A binder for this site on a DUF3293 domain-containing protein from Deinococcus has to satisfy several kinds of chemistry at once. A helical stretch presents proline, leucine, alanine and phenylalanine beside a histidine, while nearby loops offer a tryptophan and exposed backbone, and glutamates add negative charge. The problem is to cover the nonpolar surfaces without leaving the polar groups among them buried and unpaired.

Target sequence: MTRRGPGPGPAPHRDPRHGDPLHGDPLRHAFLTTRYGTAAEPAWLSGRPGPGPGWAAGRWGIVTAWNPAGQQADSSSNAARQAELERRLRSLGRPFFPGHNGEGEWQEPTFIVRGLGPAELAGLGGDFGQAAVLHGSGTRAALLWLDGSQVTGAERRWLVSEPPQPA

Starting binder, a nanobody of 119 residues: QVQLVESGGGLVQPGGSLRLSCAASGFTLSNFHNYWVRQAPGKGPEWLSHMRGSDGNTKYTDSVKGRFTISRDNAKNTLYLQMNSLKPDDTAVYYCVAVRVGSQGFSYWGQGTQVTVSS

Folding the sequences together gives this model.
Amino acid sequence: MTRRGPGPGPAPHRDPRHGDPLHGDPLRHAFLTTRYGTAAEPAWLSGRPGPGPGWAAGRWGIVTAWNPAGQQADSSSNAARQAELERRLRSLGRPFFPGHNGEGEWQEPTFIVRGLGPAELAGLGGDFGQAAVLHGSGTRAALLWLDGSQVTGAERRWLVSEPPQPA
Amino acid sequence: QVQLVESGGGLVQPGGSLRLSCAASGFTLSNFHNYWVRQAPGKGPEWLSHMRGSDGNTKYTDSVKGRFTISRDNAKNTLYLQMNSLKPDDTAVYYCVAVRVGSQGFSYWGQGTQVTVSS
């Protein structure tokens, strides 16, 4: 579990720039290899098609308010931000449900939202300080890199239920 | 205060070995993806090895696979890169990088340590 306290250290460290996809960039690689989805139906990004999770029907997006700008925030601050995102999603009137990104002790809660277009999802992600958001239609997914609410790059992948092979 | 400090670089002849260390403070390495990244003169950064924080699974690029080994000592909060069979093409500044992607993407980078492979 990532410990969360009031951000007592320096300002969040976020480098390099995310809108210019560098193939050697470790942040890009980490976003492309992380676990998405729900506990019951986890999912990963792949360069090859395969069976996808049941929740990935129609248009969908993954968004969160947890750990803005990459700084570990305390649990109450994260919970307040996630509650604000939930209120925002309820006011949009779109179906959504809880999920999480990551594995083991560093999992972070997310919402999986149906019916949003990529620009609308990017707006939400930007409002909550996300470096990227994941948007898709069925098993076709796009990792959208953000600068604020503006999409600065996209990486298309397949969303699949089977984890990628380890090295 | 968040810090990553690399050490262990230097001048080595082709075929030689070096072990790089990266001491982390202010955060726990196993809560992050850990990378070794190098940047040769005139080139962009290139990740070489990756260790997933949660399960310790490793991945290597083809150019270093079989020659380099990433490892981590959680008790010392330190990441290592064992580099064997070094070639002149391995000459670069080597960085330790800790990456968290979950809801937000960010990375902590060390200052780098120079590795020079030359006769």

All structures and effects on binding described here come from computation, and none has been measured at the bench. Residues are numbered sequentially along each chain, not by an antibody scheme. Every substitution is in the binder, and each mutant is compared with the baseline, the best design so far.

## Mutant 1: positions 35 and 102

The pair p.Tyr35Trp + p.Gly102Ser is predicted to destabilize the complex. In the baseline, Tyr35 of CDR1 lies against target Pro26 and His29, hydrogen-bonding to that histidine and to the backbone of Pro26 and Ala30. Gly102 of CDR3 only grazes target Glu108. The mutant has no reliable modelled pose, so its contacts are unknown. Tryptophan is bulkier and lacks the tyrosine hydroxyl, but losing a flexible glycine could also matter. Neither substitution is kept.

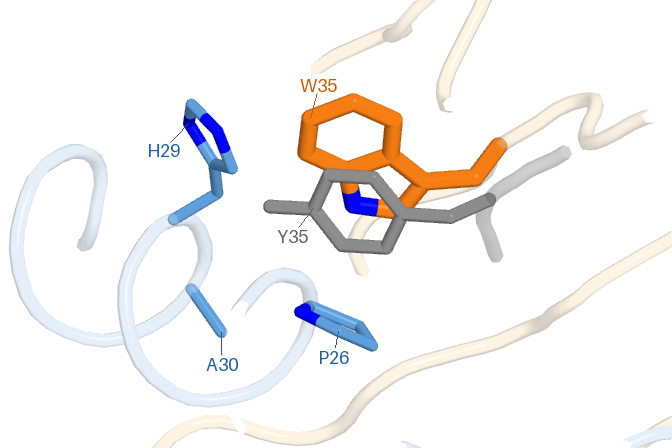
The p.Tyr35Trp site, with the old side chain in gray, the new one in orange, and target Pro26, His29 and Ala30 in blue. The close-ups each come from a single predicted structure, whose polar contacts are dashed; a bond that most other predictions lack is treated as absent in the text.

## Mutant 2: positions 35 and 58

Destabilization is also predicted for p.Tyr35Arg + p.Thr58Ser, and the baseline stands. Thr58 of CDR2 has no consistent contact with the target, which casts suspicion on position 35. A flexible, charged arginine is probably a poor replacement for a ring resting on the target helix, although the mutant's placement is too uncertain to show this.

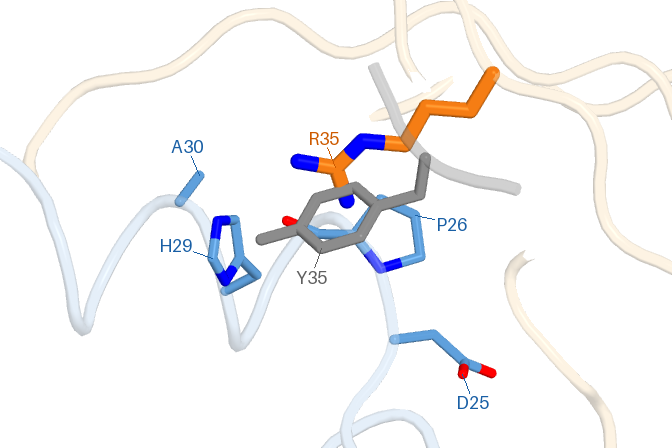
The p.Tyr35Arg substitution beside target Asp25, Pro26, His29 and Ala30.

## Mutant 3: positions 32 and 103

Combining p.Phe32Ile + p.Ser103Arg is predicted to destabilize the complex. Phe32 of CDR1 merely brushes target Gln72, whereas Ser103 of CDR3 fits against target Thr64 and Trp66 and hydrogen-bonds to the latter's backbone. No dependable pose emerges for the mutant. Arginine may be too large for the serine's niche, though its effect cannot be separated from the isoleucine's. Both are dropped.

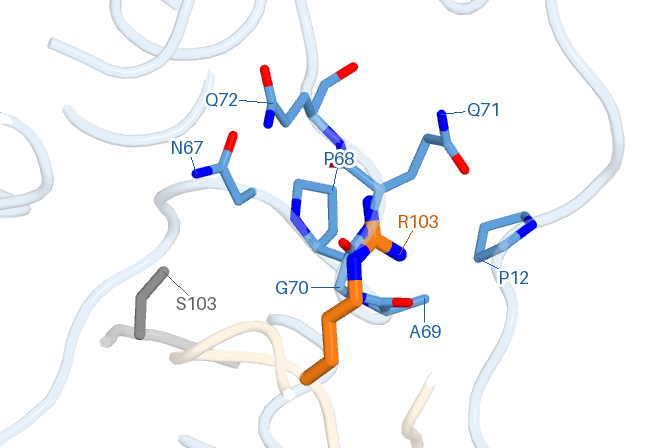
The p.Ser103Arg variant laid onto the earlier pose, near target Pro12 and Asn67 through Gln72.

## Mutant 4: position 53

With p.Gly53Met, the predicted stability of the complex is essentially unchanged. Gly53 of CDR2 hardly reaches target Trp106, and methionine extends far enough to lie against it. The pose shifts, however, so that binder Ser54 leaves that tryptophan and binder His33 leaves target Ala30. The gain and losses appear to cancel, and glycine stays.

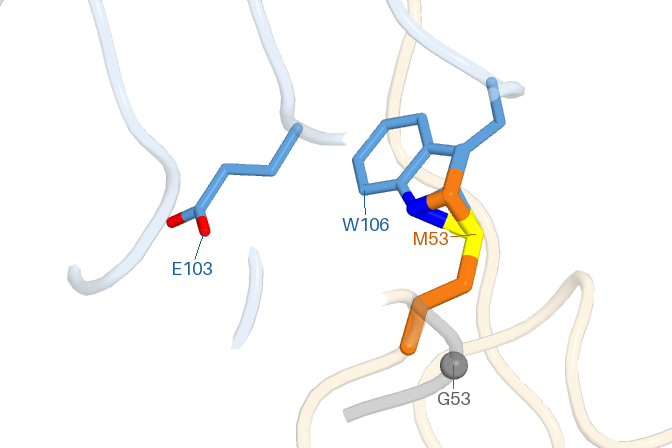
The p.Gly53Met substitution with target Glu103 and Trp106.

## Mutant 5: position 35

On its own, p.Tyr35Asn is predicted to destabilize the complex. The mutant cannot be placed with confidence, and here a single substitution is responsible. Asparagine can form hydrogen bonds, but it probably lacks the reach and flat surface with which tyrosine engages target Pro26 and His29. Tyrosine is retained.

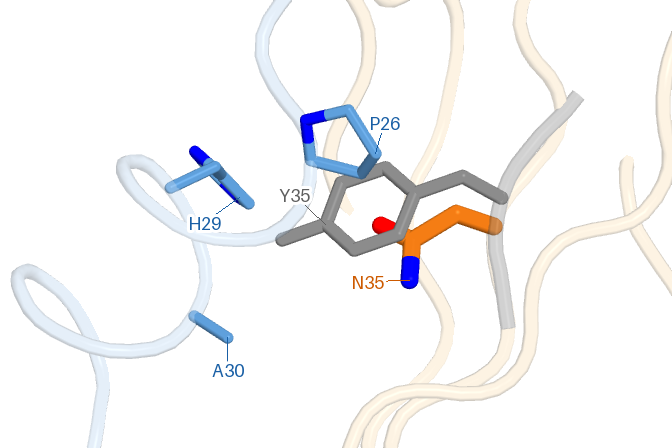
The p.Tyr35Asn substitution beside target Pro26, His29 and Ala30.

## Mutant 6: positions 52 and 99

The prediction for p.Arg52Tyr + p.Val99Ile is a less stable complex. In the baseline, Arg52 of CDR2 forms a salt bridge with target Glu103, and Val99 of CDR3 sits against target Pro26 and Leu27. Tyrosine removes the charge, and isoleucine may crowd the helix. Without a trustworthy mutant structure, either explanation remains open, and the baseline is unchanged.

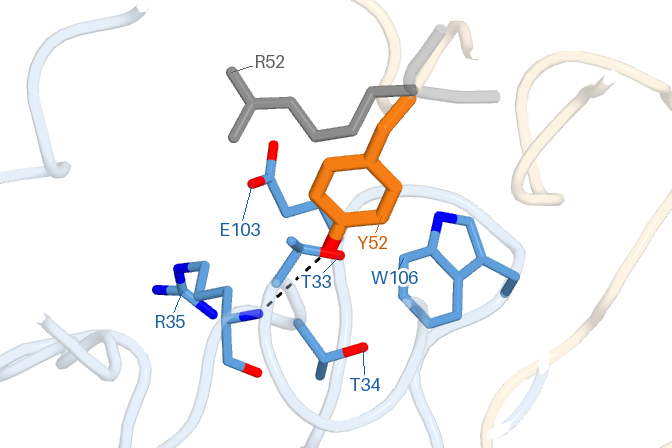
The p.Arg52Tyr substitution among target Thr33, Thr34, Arg35, Glu103 and Trp106.

## Mutant 7: positions 97 and 106

Two CDR3 substitutions, p.Val97Phe + p.Phe106Tyr, are together predicted to destabilize the complex. Binder Val97 normally touches target Pro26, and binder Phe106 covers target Gly70. Both replacements add volume at existing contacts, so crowding is plausible, but the new arrangement is unresolved. Neither is carried forward.

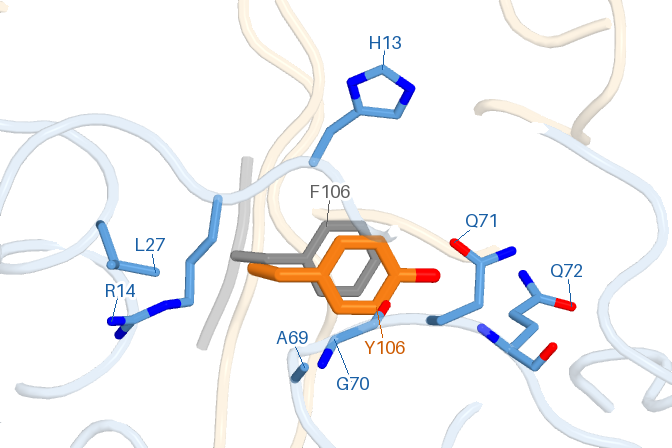
The p.Phe106Tyr variant laid onto the earlier pose, with target residues including Leu27 and Ala69 through Gln72.

## Mutant 8: positions 57 and 97

Introducing p.Asn57Asp + p.Val97Arg is predicted to destabilize the complex, so the baseline holds. Asn57 of CDR2 makes only a glancing contact with target Pro166, while binder Val97 helps enclose target Pro26. Forcing a long, charged side chain into that nonpolar setting seems the likelier cost, though no convincing pose is available to confirm it.

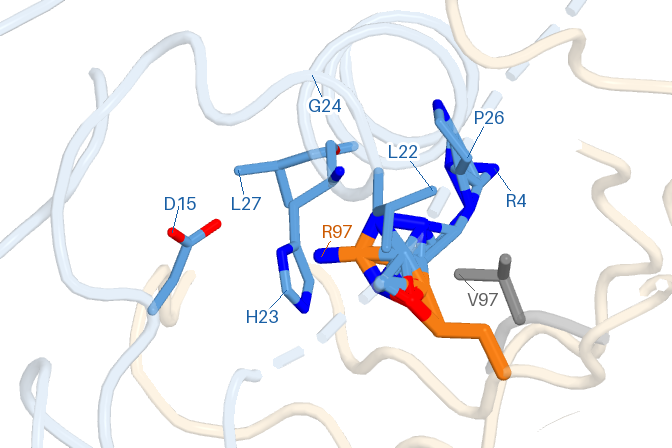
The p.Val97Arg substitution with target residues including Leu22, His23, Gly24, Pro26 and Leu27.

## Mutant 9: positions 53 and 100

A loss of stability is predicted for p.Gly53Leu + p.Arg100Phe. Arg100 of CDR3 pairs with target Glu108 in a salt bridge that phenylalanine cannot make. The tolerance of methionine at binder position 53 points toward the lost arginine, but branched leucine may fit differently beside target Trp106. The mutant's binding geometry is uncertain, and it is set aside.

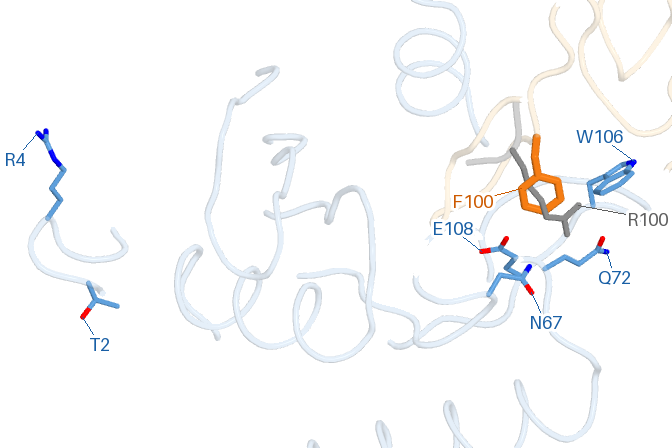
The p.Arg100Phe substitution with target residues including Asn67, Gln72, Trp106 and Glu108.

## Mutant 10: position 33

The single substitution p.His33Arg is predicted to stabilize the complex. His33 of CDR1 rests against target Ala30 and Trp106. Arginine keeps the tryptophan contact and adds a hydrogen bond to target Thr33, probably because its longer chain can lie along the ring while its tip reaches a polar partner.

The pose shifts at some cost: binder Tyr35 loses its hydrogen bonds to the target backbone at Pro26 and Ala30, and binder Ser54 no longer lies against target Trp106. This mutant becomes the baseline.

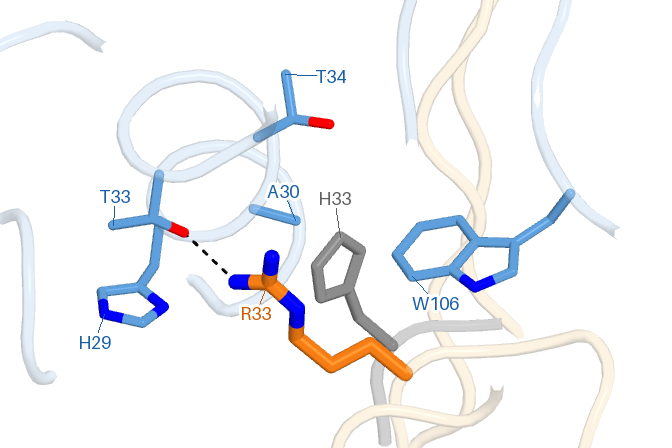
The p.His33Arg substitution among target His29, Ala30, Thr33, Thr34 and Trp106.

## Mutant 11: positions 35 and 54

The combination p.Tyr35Glu + p.Ser54Ile is predicted to destabilize the complex severely. In the baseline, binder Tyr35 still lies on target Pro26 and His29 and hydrogen-bonds to the histidine, while Ser54 of CDR2 only skims target Glu103, Gly104 and Trp106. The mutant finds no reliable pose. Glutamate would remove the ring and put a charge against the proline, a likely penalty to which isoleucine may add. Both are discarded.

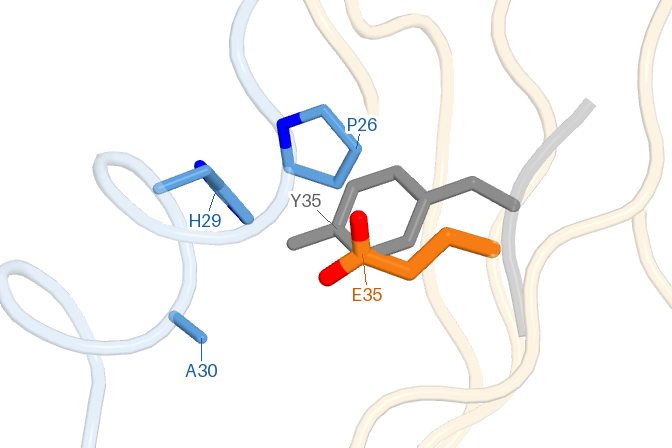
The p.Tyr35Glu substitution beside target Pro26, His29 and Ala30.

## Mutant 12: positions 103 and 105

In CDR3, p.Ser103Ala + p.Gly105Ser is predicted to stabilize the complex greatly. Binder Ser103 touches target Trp66 and shares a backbone hydrogen bond with target Ala131. Alanine instead settles against target Thr64 and Glu108, with a backbone hydrogen bond to the glutamate. Binder Gly105 scarcely meets target Leu27 and Phe31, whereas serine rests on the phenylalanine.

Elsewhere, binder Arg33 gains a hydrogen bond to target His29, and binder Val101 and Gln104 meet target Glu103 and Phe31, respectively. Binder Arg52 loses its salt bridge, and binder Val99 leaves target Leu27 and Ala30. The loop seems to seat better overall, though neither substitution can be credited alone. Both join Arg33 in the baseline.

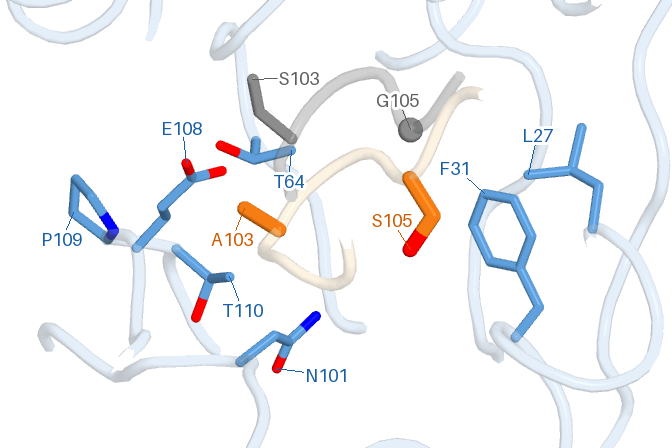
The p.Ser103Ala + p.Gly105Ser sites, with the old binder laid onto the new pose, near target residues including Leu27, Phe31, Thr64 and Glu108.

## Mutant 13: positions 52 and 103

A large destabilization is predicted for p.Arg52Asn + p.Ala103Gln. Binder Arg52 lies against target Glu103, which the shorter asparagine hardly reaches. Glutamine at binder position 103 keeps the contact with target Thr64 but loses both the packing and the hydrogen bond at target Glu108.

Binder Arg33 also gives up its hydrogen bond to target His29, binder Arg100 its salt bridge with target Glu108, and binder Gln104 its contact with target Phe31. The larger glutamine may unseat CDR3, although the shortened CDR2 side chain could share the blame. The baseline is kept.

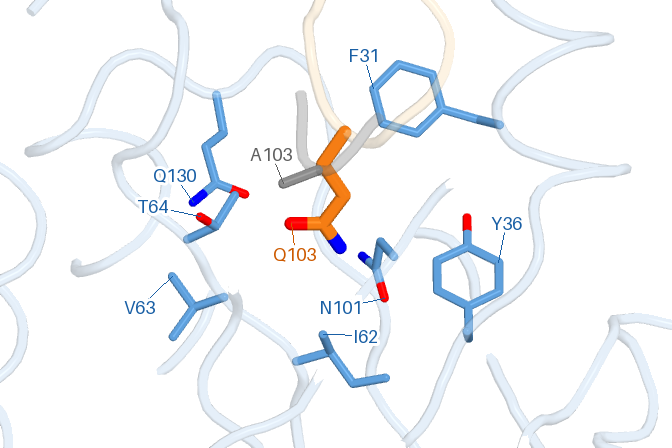
The p.Ala103Gln substitution with target residues including Phe31, Tyr36, Thr64 and Gln130.

## Mutant 14: positions 31 and 100

Together, p.Asn31Ile + p.Arg100Val are predicted to destabilize the complex sharply. Asn31 of CDR1 and Arg100 of CDR3 both lean on target Trp106, and the arginine also pairs with target Glu108. Branched nonpolar side chains may fit the indole poorly, and valine cannot supply the charge. The mutant's own contacts cannot be assigned, and it is not retained.

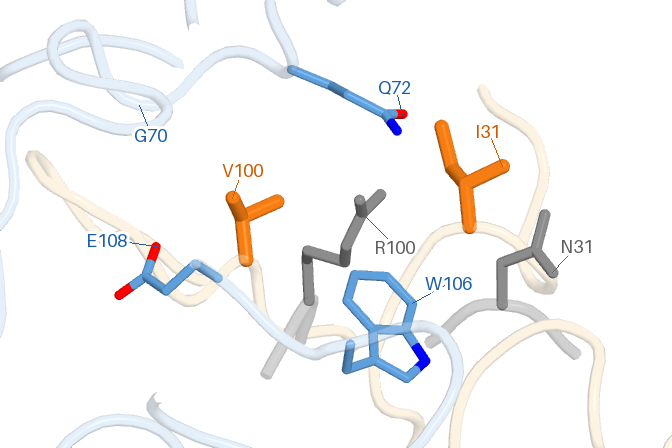
The p.Asn31Ile + p.Arg100Val sites with target Gly70, Gln72, Trp106 and Glu108.

## Mutant 15: positions 101 and 106

The CDR3 pair p.Val101Leu + p.Phe106Val is predicted to stabilize the complex. Binder Val101 touches target Glu103, whereas leucine, in a shifted pose, reaches target Ala30, Phe31 and Thr34, a more natural setting for a hydrocarbon side chain. Binder Phe106 spans target Gly70, Gln71 and Gln72, and the smaller valine sits on target Ala69 instead.

Binder Arg52 recovers its salt bridge with target Glu103, binder Val99 returns to target Leu27, and binder Arg100 meets target Pro68. In exchange, Arg100 loses its salt bridge with target Glu108, and binder Arg33 loses a hydrogen bond to target His29 and a salt bridge with target Glu103. Better nonpolar packing plausibly outweighs these losses, and both substitutions are kept.

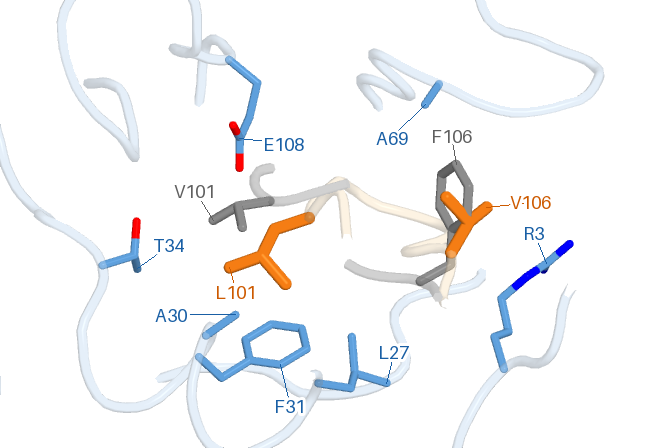
The p.Val101Leu + p.Phe106Val sites, with the old binder laid onto the new pose, near target residues including Ala30, Phe31, Thr34 and Ala69.

## The resulting design

The best design carries p.His33Arg + p.Val101Leu + p.Ser103Ala + p.Gly105Ser + p.Phe106Val. It is predicted to form a far more stable complex than the starting nanobody, and its interface is modelled with confidence.

Final sequence: QVQLVESGGGLVQPGGSLRLSCAASGFTLSNFRNYWVRQAPGKGPEWLSHMRGSDGNTKYTDSVKGRFTISRDNAKNTLYLQMNSLKPDDTAVYYCVAVRLGAQSVSYWGQGTQVTVSS

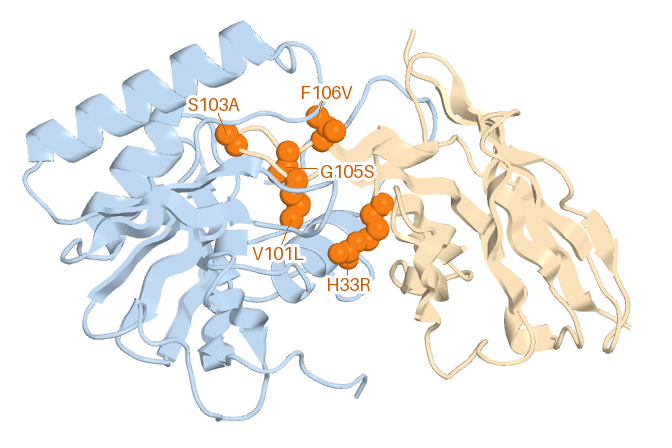
The whole final complex, with the target in pale blue, the binder in pale orange and the side chains that differ from the start as orange spheres.

The predictions favor a binder that encloses target Pro26 with Tyr35, Val37, Val97, Val99 and Trp109. Tyr35 has the strongest support, probably because it combines a ring of suitable size with a hydrogen bond to target His29. Asparagine there fares worse on its own, as do pairs containing tryptophan, arginine or glutamate. Enlarging Val97 or Val99 also looks unfavorable, on the evidence of paired substitutions.

Near target Thr33, Glu103 and Trp106, the predictions favor long, positively charged side chains at binder positions 33, 52 and 100, though only the benefit of Arg33 is isolated. Individual salt bridges come and go as the design improves, so reach and packing may count as much as charge.

In CDR3, the favored combination is an aliphatic Leu101 on the target helix, small Ala103 and Ser105 against target Thr64 and Phe31, and a compact Val106 on target Ala69. The changes to avoid, by these predictions, are long side chains at binder position 103, charges beside target Pro26, and removal of the interface arginines or Tyr35.